# Antibody variants against a bacterial ABM domain-containing protein

A lysine, long and positively charged, sits among glutamates and hydrophobic side chains on a largely helical face of a bacterial ABM domain-containing protein. This face is the target site for an antibody Fv.

Target sequence: MSQFTNIAFIRARSGKTEVLGQQLMSLIAPSRHEPGCLAYTIHQGRDEPNEWFIHEVWRSPEDLAAHLERPYVKAFLAQLPALMDGEIDMRAFQLIDLEPA

Starting Fv: VH: EVQLVESGAEVKKPGSSVKVSCKASGGSIRHYIHSWVRQAPGQGLEWMGRIIAVLGSRRYAQKFQGRVTITADESTSTAYMELSSLRSEDTAVYYCARKHLLREDSTKEYWGQGTTVTVSS VL: QSALTQPASVSGSLGQSVTISCTGTSSDVRGYNVVSWYQQHPGKAPNLMIYDTNRPSGVSNRFSGSKSGNTASLTISGLQAEDEADYYCSSLGSNNVYVFGGGTKLTVL

Modelled complex:
Amino acid sequence: MSQFTNIAFIRARSGKTEVLGQQLMSLIAPSRHEPGCLAYTIHQGRDEPNEWFIHEVWRSPEDLAAHLERPYVKAFLAQLPALMDGEIDMRAFQLIDLEPA
Amino acid sequence: EVQLVESGAEVKKPGSSVKVSCKASGGSIRHYIHSWVRQAPGQGLEWMGRIIAVLGSRRYAQKFQGRVTITADESTSTAYMELSSLRSEDTAVYYCARKHLLREDSTKEYWGQGTTVTVSS
Amino acid sequence: QSALTQPASVSGSLGQSVTISCTGTSSDVRGYNVVSWYQQHPGKAPNLMIYDTNRPSGVSNRFSGSKSGNTASLTISGLQAEDEADYYCSSLGSNNVYVFGGGTKLTVL
């Protein structure tokens, strides 16, 4: 239960839906290779295709902090103002599950 | 635009504690990394630790583990660094620094003016 | 905790170029780690000059950064008198703790 779940919602700017998706997809492999990454997936809205979110699970909040400081993540963040409408909406969650045996 | 204003200079006795504040003019501190760096007279820069409020994440350099506490108060847009069990070698200028966690201009970094802490018997 | 090694001092003549090295382990410099460079004049707070290999807005194009192997380098071309200062590298270590190099005093001759 020490896992740290982060969900980052990103809305594409008009005409930028596919380009944003390509940039989000480019994060998957390097993120999954980081030792603290337990899951990293990209989701597109079914009813609102310009809406995307990243679902991430990390061993700790410190591992997410280290991830956000990586050059490839910073490069992605630098491109976002041209691709997104508004701001990233980042929300943190605690896993709630049945007690393990 | 962000400006960081640190608390005033302090003179402390060995064995006491000091708490330095770093107030930001730019609104919420939630999505910022606040770091603390000190510099003893004639010496190099020494990273002490940082806090990321949105993640509940604190990290300290091993040298300061057990003596340093870094906190943030979102309601006042102020970060704090407290150093306990002070010694004469803790005499230094203490800087706070801030950068945004998520914004595109990740190369912008803002520094406070520095707080001089003098530890003398 | 990781250590970054810098020369204690370097010197160069006006108008020439100088390179300051910052050497660490593979976990300190290469891979996904960001190496930053700071300039500090006496009595002033440090100033970020290079973030990884990128130059912040307002920093002269005479300053450039590079990385190769376990070494990051700051190069200052066209040396000017005001470049005389202390220079520090920094990196995020493998345990998510930042570290500074020992600093390099640049003397402009």
């Amino acid at each position: 239960m020490s896992q740290f779940t982060n969900i980052a919602f990103i809305r594409a700017r008009s005409g930028k839906t596919e380009v944003l998706g390509q940039q989000l997809m480019s994060l998957i492999a390097p993120s999954r290779h980081e030792p603290g990454c337990l899951a990293y997936t990209i989701h597109q809205g079914r009813d609102e295709p310009n809406e995307w979110f990243i679902h991430e699970v990390w061993r700790s909040p410190e591992d997410l902090a280290a991830h956000l400081e990586r050059p490839y993540v910073k490069a992605f963040l630098a491109q976002l103002p041209a691709l997104m409408d508004g701001e990233i909406d980042m929300r943190a969650f605690q896993l709630i599950d049945l007690e393990p045996a | 635009e962000v400006q960081l204003v640190e608390s005033g200079a302090e003179v402390k006795k060995p064995g006491s504690s000091v708490k330095v504040s770093c107030k930001a003019s730019g609104g919420s501190i939630r999505h910022y990394i606040h770091s603390w760096v000190r510099q003893a007279p004639g010496q190099g820069l020494e990273w002490m630790g940082r806090i990321i409020a949105v993640l509940g994440s604190r990290r300290y350099a091993q040298k300061f583990q057990g003596r340093v506490t870094i906190t943030a108060d979102e309601s006042t847009s102020t970060a704090y660094m407290e150093l306990s069990s002070l010694r004469s070698e803790d005499t230094a200028v203490y800087y706070c620094a801030r950068k945004h966690l998520l914004r595109e201009d990740s190369t912008k970094e803002y520094w406070g003016q520095g707080t001089t802490v003098t530890v003398s018997s | 905790q990781s250590a970054l090694t810098q020369p204690a001092s370097v010197s160069g003549s006006l108008g020439q170029s100088v390179t300051i090295s910052c050497t660490g382990t593979s976990s300190d410099v290469r891979g996904y780690n960001v190496v930053s460079w700071y300039q500090q004049h006496p009595g002033k707070a440090p100033n970020l000059m290079i973030y990884d290999t990128n130059r912040p807005s307002g920093v002269s194009n005479r300053f450039s950064g590079s990385k190769s192997g376990n070494t990051a380098s700051l190069t200052i071309s066209g040396l000017q008198a005001e470049d005389e200062a202390d220079y520090y590298c920094s990196s995020l270590g493998s345990n998510n703790v930042y570290v500074f190099g020992g600093g390099t005093k640049l003397t402009v001759l």

Structures and binding effects alike are a computer model's judgments, not measurements. Numbering runs sequentially along each chain rather than by an antibody scheme. Binder residues are marked heavy or light, and all others belong to the target. Each step modifies the parent, the best design so far.

## 1. What does heavy Glu104→Trp do?

It is predicted to be neutral, and the parent stays. Glutamate and tryptophan both rest against Ala78 and Pro81, so the large ring finds no new partner for CDR-H3.

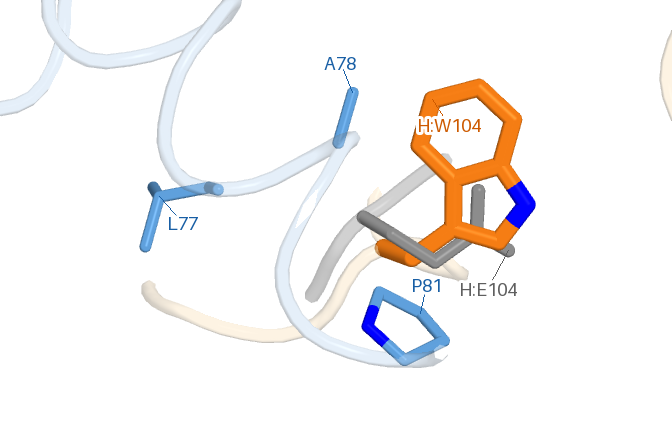
Heavy Glu104→Trp, with the old side chain gray, the new one orange, and target Leu77, Ala78 and Pro81 blue. Only one of the repeated predictions is pictured each time, with dashes for its possible hydrogen bonds; a bond that most other predictions lack is treated as absent in the text.

## 2. How does heavy Val54→Ile fare?

This variant is predicted to bind more tightly and becomes the parent. Either CDR-H2 side chain contacts Met90 on a target strand. Isoleucine's extra carbon may fit the hydrophobic methionine more snugly.

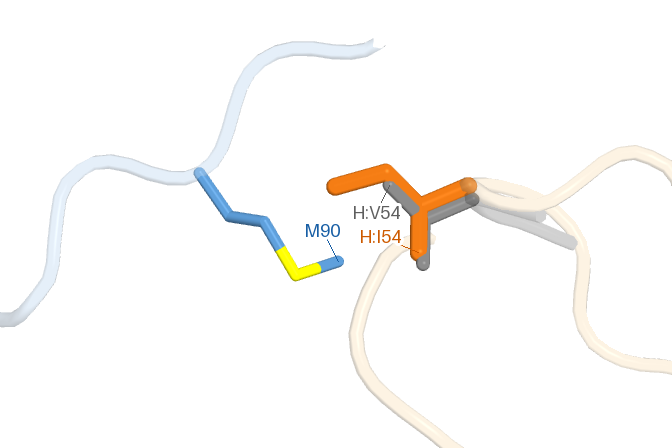
Heavy Val54→Ile beside target Met90.

## 3. What comes of heavy Leu55→Asp/Arg103→Lys?

The pair is expected to hurt badly and is dropped. In the parent, heavy Leu55 nestles against Phe4 and Ala65, while heavy Arg103 forms a salt bridge with Glu87. The variant cannot be placed reliably. A carboxylate on a hydrophobic patch is a plausible cause, though neither substitution is tested alone.

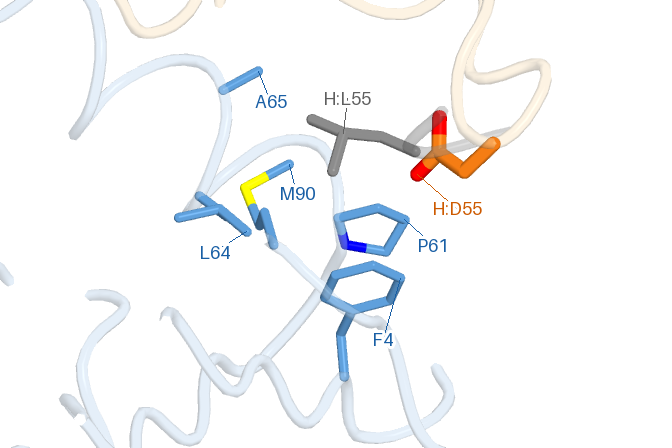
Heavy Leu55→Asp overlaid on the parent's pose, near target Phe4, Ala65 and Met90.

## 4. What about light Asp52→Met/Leu92→Arg?

Predicted binding is weaker, so the parent stands. Light Asp52 lies against Pro71 and light Leu92 against Glu69, but neither replacement keeps a stable contact. The Fv also sits differently, making blame hard to assign.

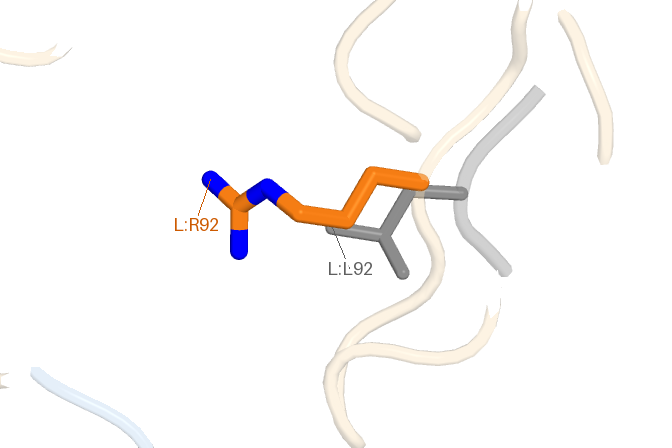
Light Leu92→Arg, with the parent overlaid on the variant's pose.

## 5. How does heavy Ile33→Tyr/Ser57→Gly compare?

It is predicted to be deleterious and is set aside. Heavy Ile33 only grazes Glu69, whereas tyrosine presses against Glu69 and Ala65 and hydrogen-bonds to the latter's backbone. Glycine gives up serine's hydrogen bond to Glu62. Elsewhere, gains include a salt bridge from heavy Arg50 to Glu69, but light Tyr51 loses its hydrogen bond to that glutamate. The added contacts apparently do not repay the losses.

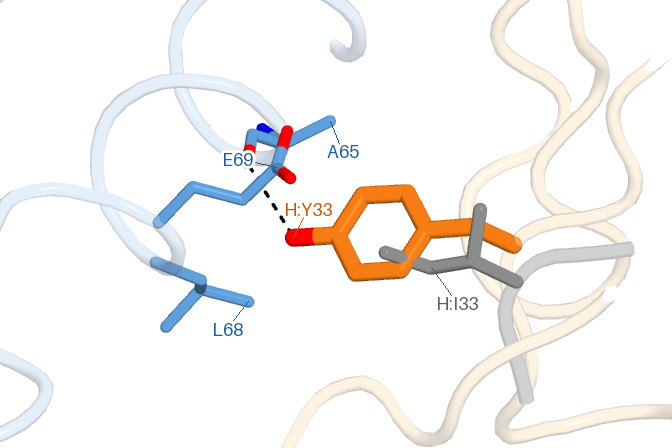
Heavy Ile33→Tyr with target Ala65, Leu68 and Glu69.

## 6. What follows from heavy Glu104→Gly/light Ser94→Gly?

The pair is expected to help and is carried forward. Heavy Gly104 merely brushes the helix where glutamate lay against Ala78, and light Gly94 loses faint contacts with Ala66 and Arg70. However, heavy His100, Leu101 and Arg103 gain backbone hydrogen bonds to Lys74. Glycine's flexibility may let CDR-H3 settle around the lysine, although neither substitution is isolated.

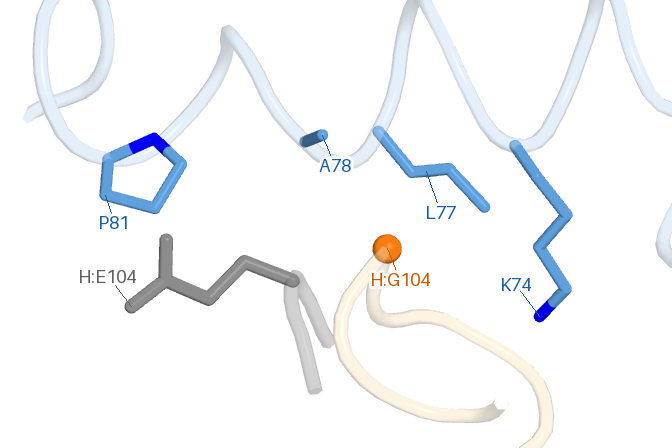
Heavy Glu104→Gly with target Lys74, Leu77, Ala78 and Pro81.

## 7. What does heavy Thr107→Asn do?

No change in binding is expected, and the parent is kept. Neither small polar side chain makes lasting contact with the target.

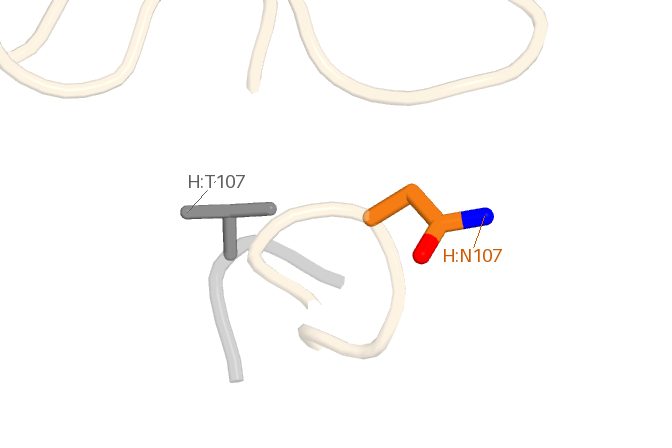
Heavy Thr107→Asn, with the parent overlaid on the variant's pose.

## 8. How does heavy His100→Lys/Leu101→Tyr fare?

The variant is predicted to bind far more weakly and is discarded. Both original residues hydrogen-bond to Lys74 through the backbone, and the leucine also touches Leu68. No dependable pose emerges afterward, so charge repulsion near Lys74 and crowding by tyrosine are only possibilities.

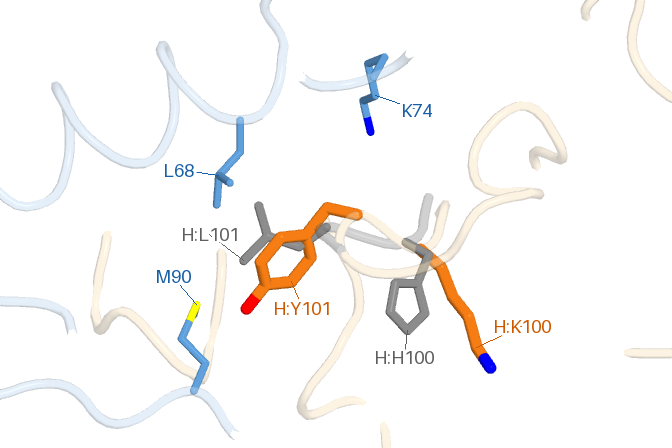
Heavy His100→Lys/Leu101→Tyr with target Leu68, Lys74 and Met90.

## 9. What about heavy Arg103→Pro/light Tyr98→Arg?

These substitutions are predicted to be strongly deleterious, and neither is kept. Heavy Arg103 makes a backbone hydrogen bond to Lys74, and light Tyr98 hydrogen-bonds to Glu69. The variant's placement is uncertain, but proline may distort the loop, and arginine may not reproduce tyrosine's geometry.

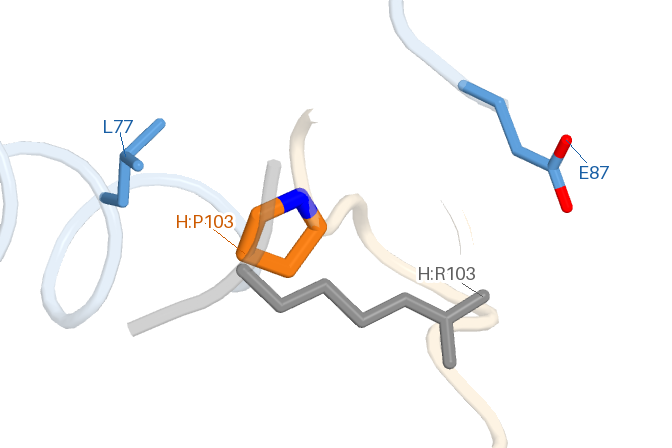
Heavy Arg103→Pro with target Leu77 and Glu87.

## 10. What does heavy Ile33→Tyr do alone?

On this parent it is expected to hurt greatly, so isoleucine stays. Isoleucine now sits against Glu69, which tyrosine hardly reaches, and the CDR-H3 backbone bonds to Lys74 disappear. The bulkier CDR-H1 residue may disturb its neighbors, as the shifted contacts in step 5 also suggest.

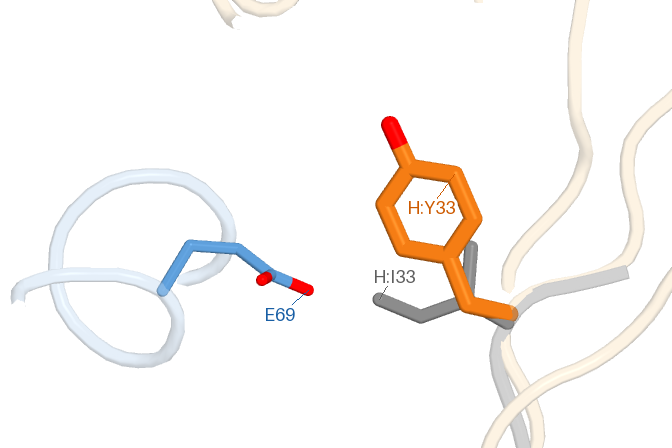
Heavy Ile33→Tyr beside target Glu69.

## 11. How does heavy Arg58→Thr compare?

The prediction is neutral, leaving the parent in place. Both side chains only skim Glu62, so the positive charge seems to contribute little.

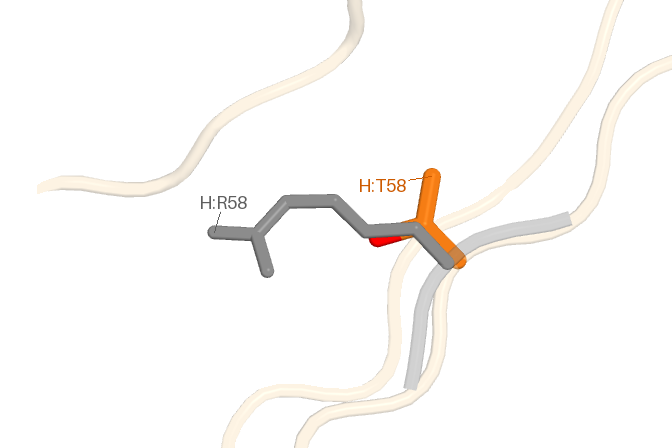
Heavy Arg58→Thr in close-up.

## 12. What comes of heavy Ile54→Trp/Leu101→Phe?

Much weaker binding is predicted, and the pair is dropped. Tryptophan keeps the Met90 contact and adds Phe4, Asn6 and Leu64. Phenylalanine still meets Leu68 but loses the backbone bond to Lys74. One or both rings may be too bulky for the loops to seat well, despite touching more of the target.

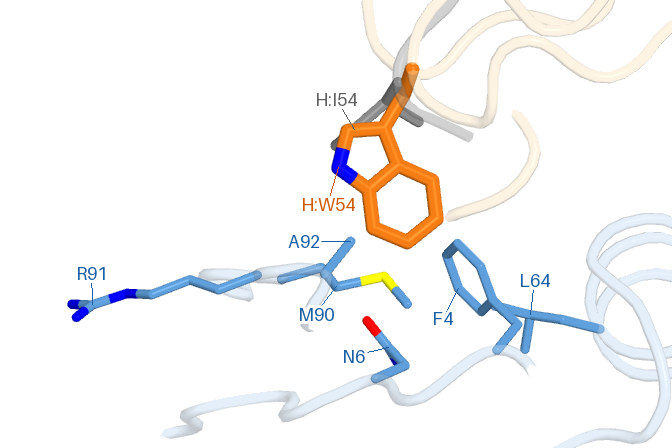
Heavy Ile54→Trp with target Phe4, Asn6, Leu64 and Met90.

## 13. What about heavy Leu101→Ile?

It is predicted to be neutral, so leucine remains. Isoleucine preserves the hydrophobic contact with Leu68 while this position's backbone bond to Lys74 lapses. That particular bond therefore appears dispensable.

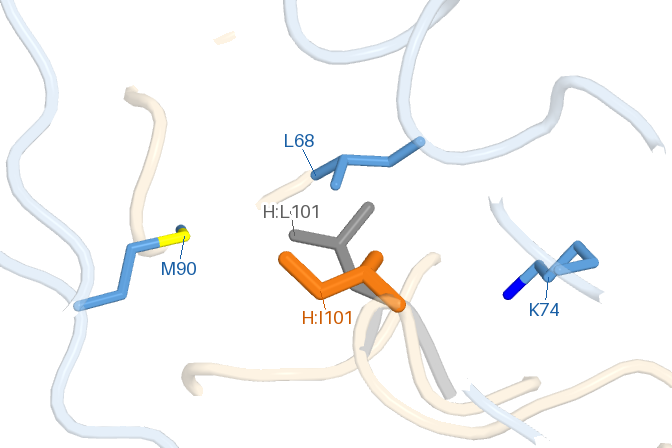
Heavy Leu101→Ile with target Leu68, Lys74 and Met90.

## 14. What follows from heavy Ser57→Ile/Ser106→Gln?

The pair is expected neither to help nor to hurt and is not adopted. The serines' hydrogen bonds to Glu62 and Lys74 give way to packing, isoleucine against Pro61 and Glu62 and glutamine against Ala78. Heavy Arg50 and Arg59 gain salt bridges to Glu62, perhaps balancing the exchange.

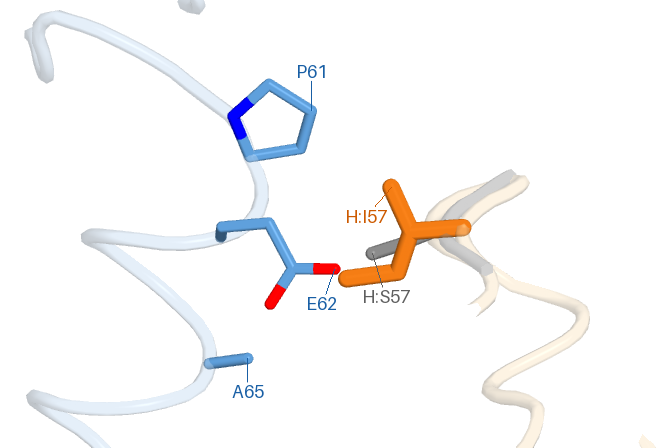
Heavy Ser57→Ile with target Pro61, Glu62 and Ala65.

## 15. How does heavy Ser57→Tyr/light Asn96→Leu fare?

It is predicted to bind far more weakly, and the parent stays. Serine's hydrogen bond to Glu62 and asparagine's to Asp63 vanish. Tyrosine instead leans on Glu62 and Ala65, and leucine on Ala65, Ala66 and Glu69. Light Tyr98 also loses its bond to Glu69. Covering acidic residues while removing their polar partners may be costly.

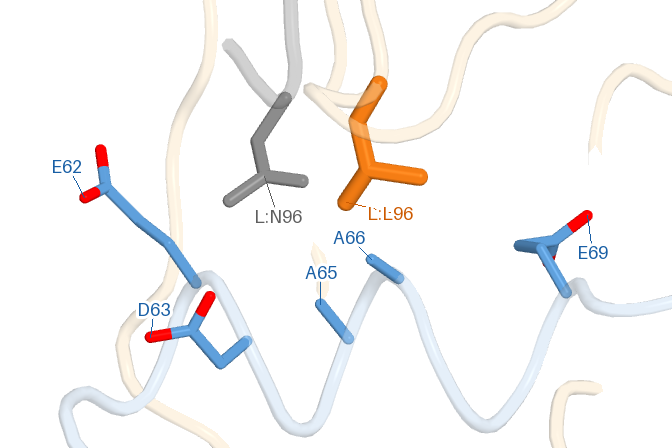
Light Asn96→Leu with target Glu62, Asp63, Ala66 and Glu69.

## 16. What does heavy Gly104→Glu/light Asn96→Gly do?

The pair is expected to hurt severely and is discarded. The restored glutamate lies along Lys74, Leu77 and Ala78 and forms a salt bridge with the lysine, but the loop's backbone bonds to Lys74 are lost. This mirrors step 6 and suggests that glutamate competes with the backbone. Light Gly96 also gives up contacts with Glu62 and Asp63, so it may share the blame.

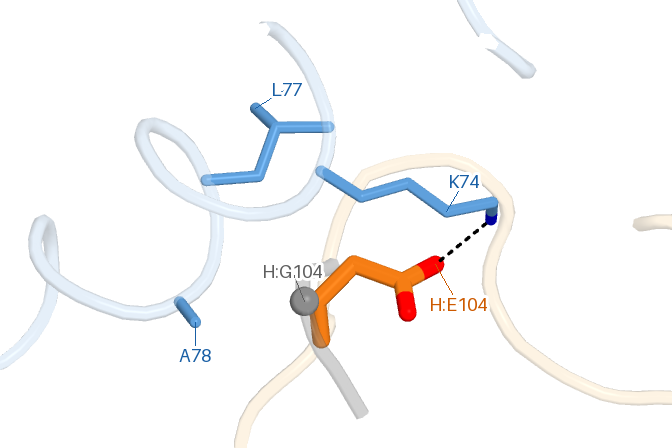
Heavy Gly104→Glu with target Lys74, Leu77 and Ala78.

## 17. What comes of heavy Thr107→Asn/light Asn33→Ile?

The combination is predicted to be beneficial and is kept. Heavy Asn107 stays clear of the target. Light Asn33 only grazes Arg70, whereas isoleucine fits against Ala66 and Arg70, which lose contact with light Leu92 and light Tyr32, respectively. Since the heavy substitution alone is neutral in step 7, the gain probably comes from isoleucine's nonpolar packing.

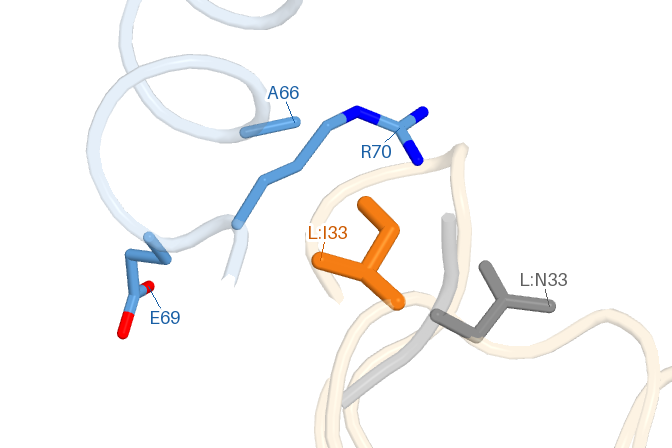
Light Asn33→Ile with target Ala66, Glu69 and Arg70.

## Which design ranks highest?

The step 17 variant does, and it is predicted to bind far more tightly than the start, with a confidently modelled interface. It carries heavy Val54→Ile/Glu104→Gly/Thr107→Asn and light Asn33→Ile/Ser94→Gly.

Final Fv: VH: EVQLVESGAEVKKPGSSVKVSCKASGGSIRHYIHSWVRQAPGQGLEWMGRIIAILGSRRYAQKFQGRVTITADESTSTAYMELSSLRSEDTAVYYCARKHLLRGDSNKEYWGQGTTVTVSS VL: QSALTQPASVSGSLGQSVTISCTGTSSDVRGYIVVSWYQQHPGKAPNLMIYDTNRPSGVSNRFSGSKSGNTASLTISGLQAEDEADYYCSSLGGNNVYVFGGGTKLTVL

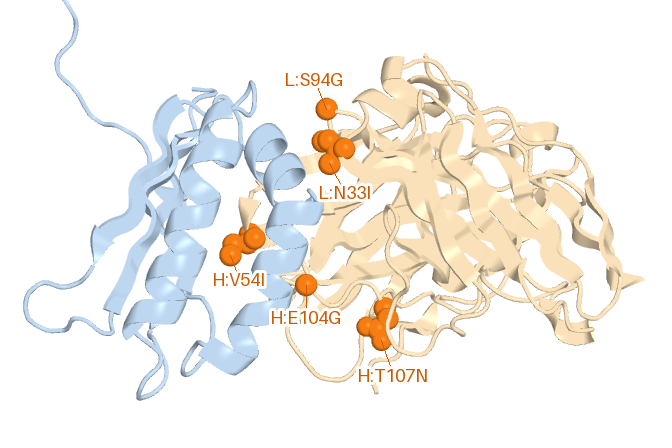
The whole final complex, with the target pale blue, the binder pale orange and side chains that differ from the start as orange spheres.

## What does this target want from a binder?

The predictions favor medium-sized aliphatic side chains for packing: heavy Ile54 on Met90, heavy Leu55 on Phe4 and Ala65, leucine or isoleucine at heavy 101 on Leu68, and heavy Leu102 across Leu68, Ile88 and Met90. Isoleucine also suits heavy 33, against Glu69, and light 33, against Ala66 and Arg70.

For Lys74, they favor backbone hydrogen bonds from CDR-H3, with glycine at heavy 104. Glu69 is served by polar partners, namely a salt bridge from heavy Lys99 and hydrogen bonds from light Tyr51 and light Tyr98. Heavy 58 and 107 tolerate the substitutions tried.

The predictions disfavor tyrosine at heavy 33. With less certainty, because the evidence comes from pairs, they also argue against aromatic rings at heavy 54 and 101, charge at heavy 55 or light 92, proline at heavy 103, and removing the hydrogen-bonding side chains at light 96 and 98.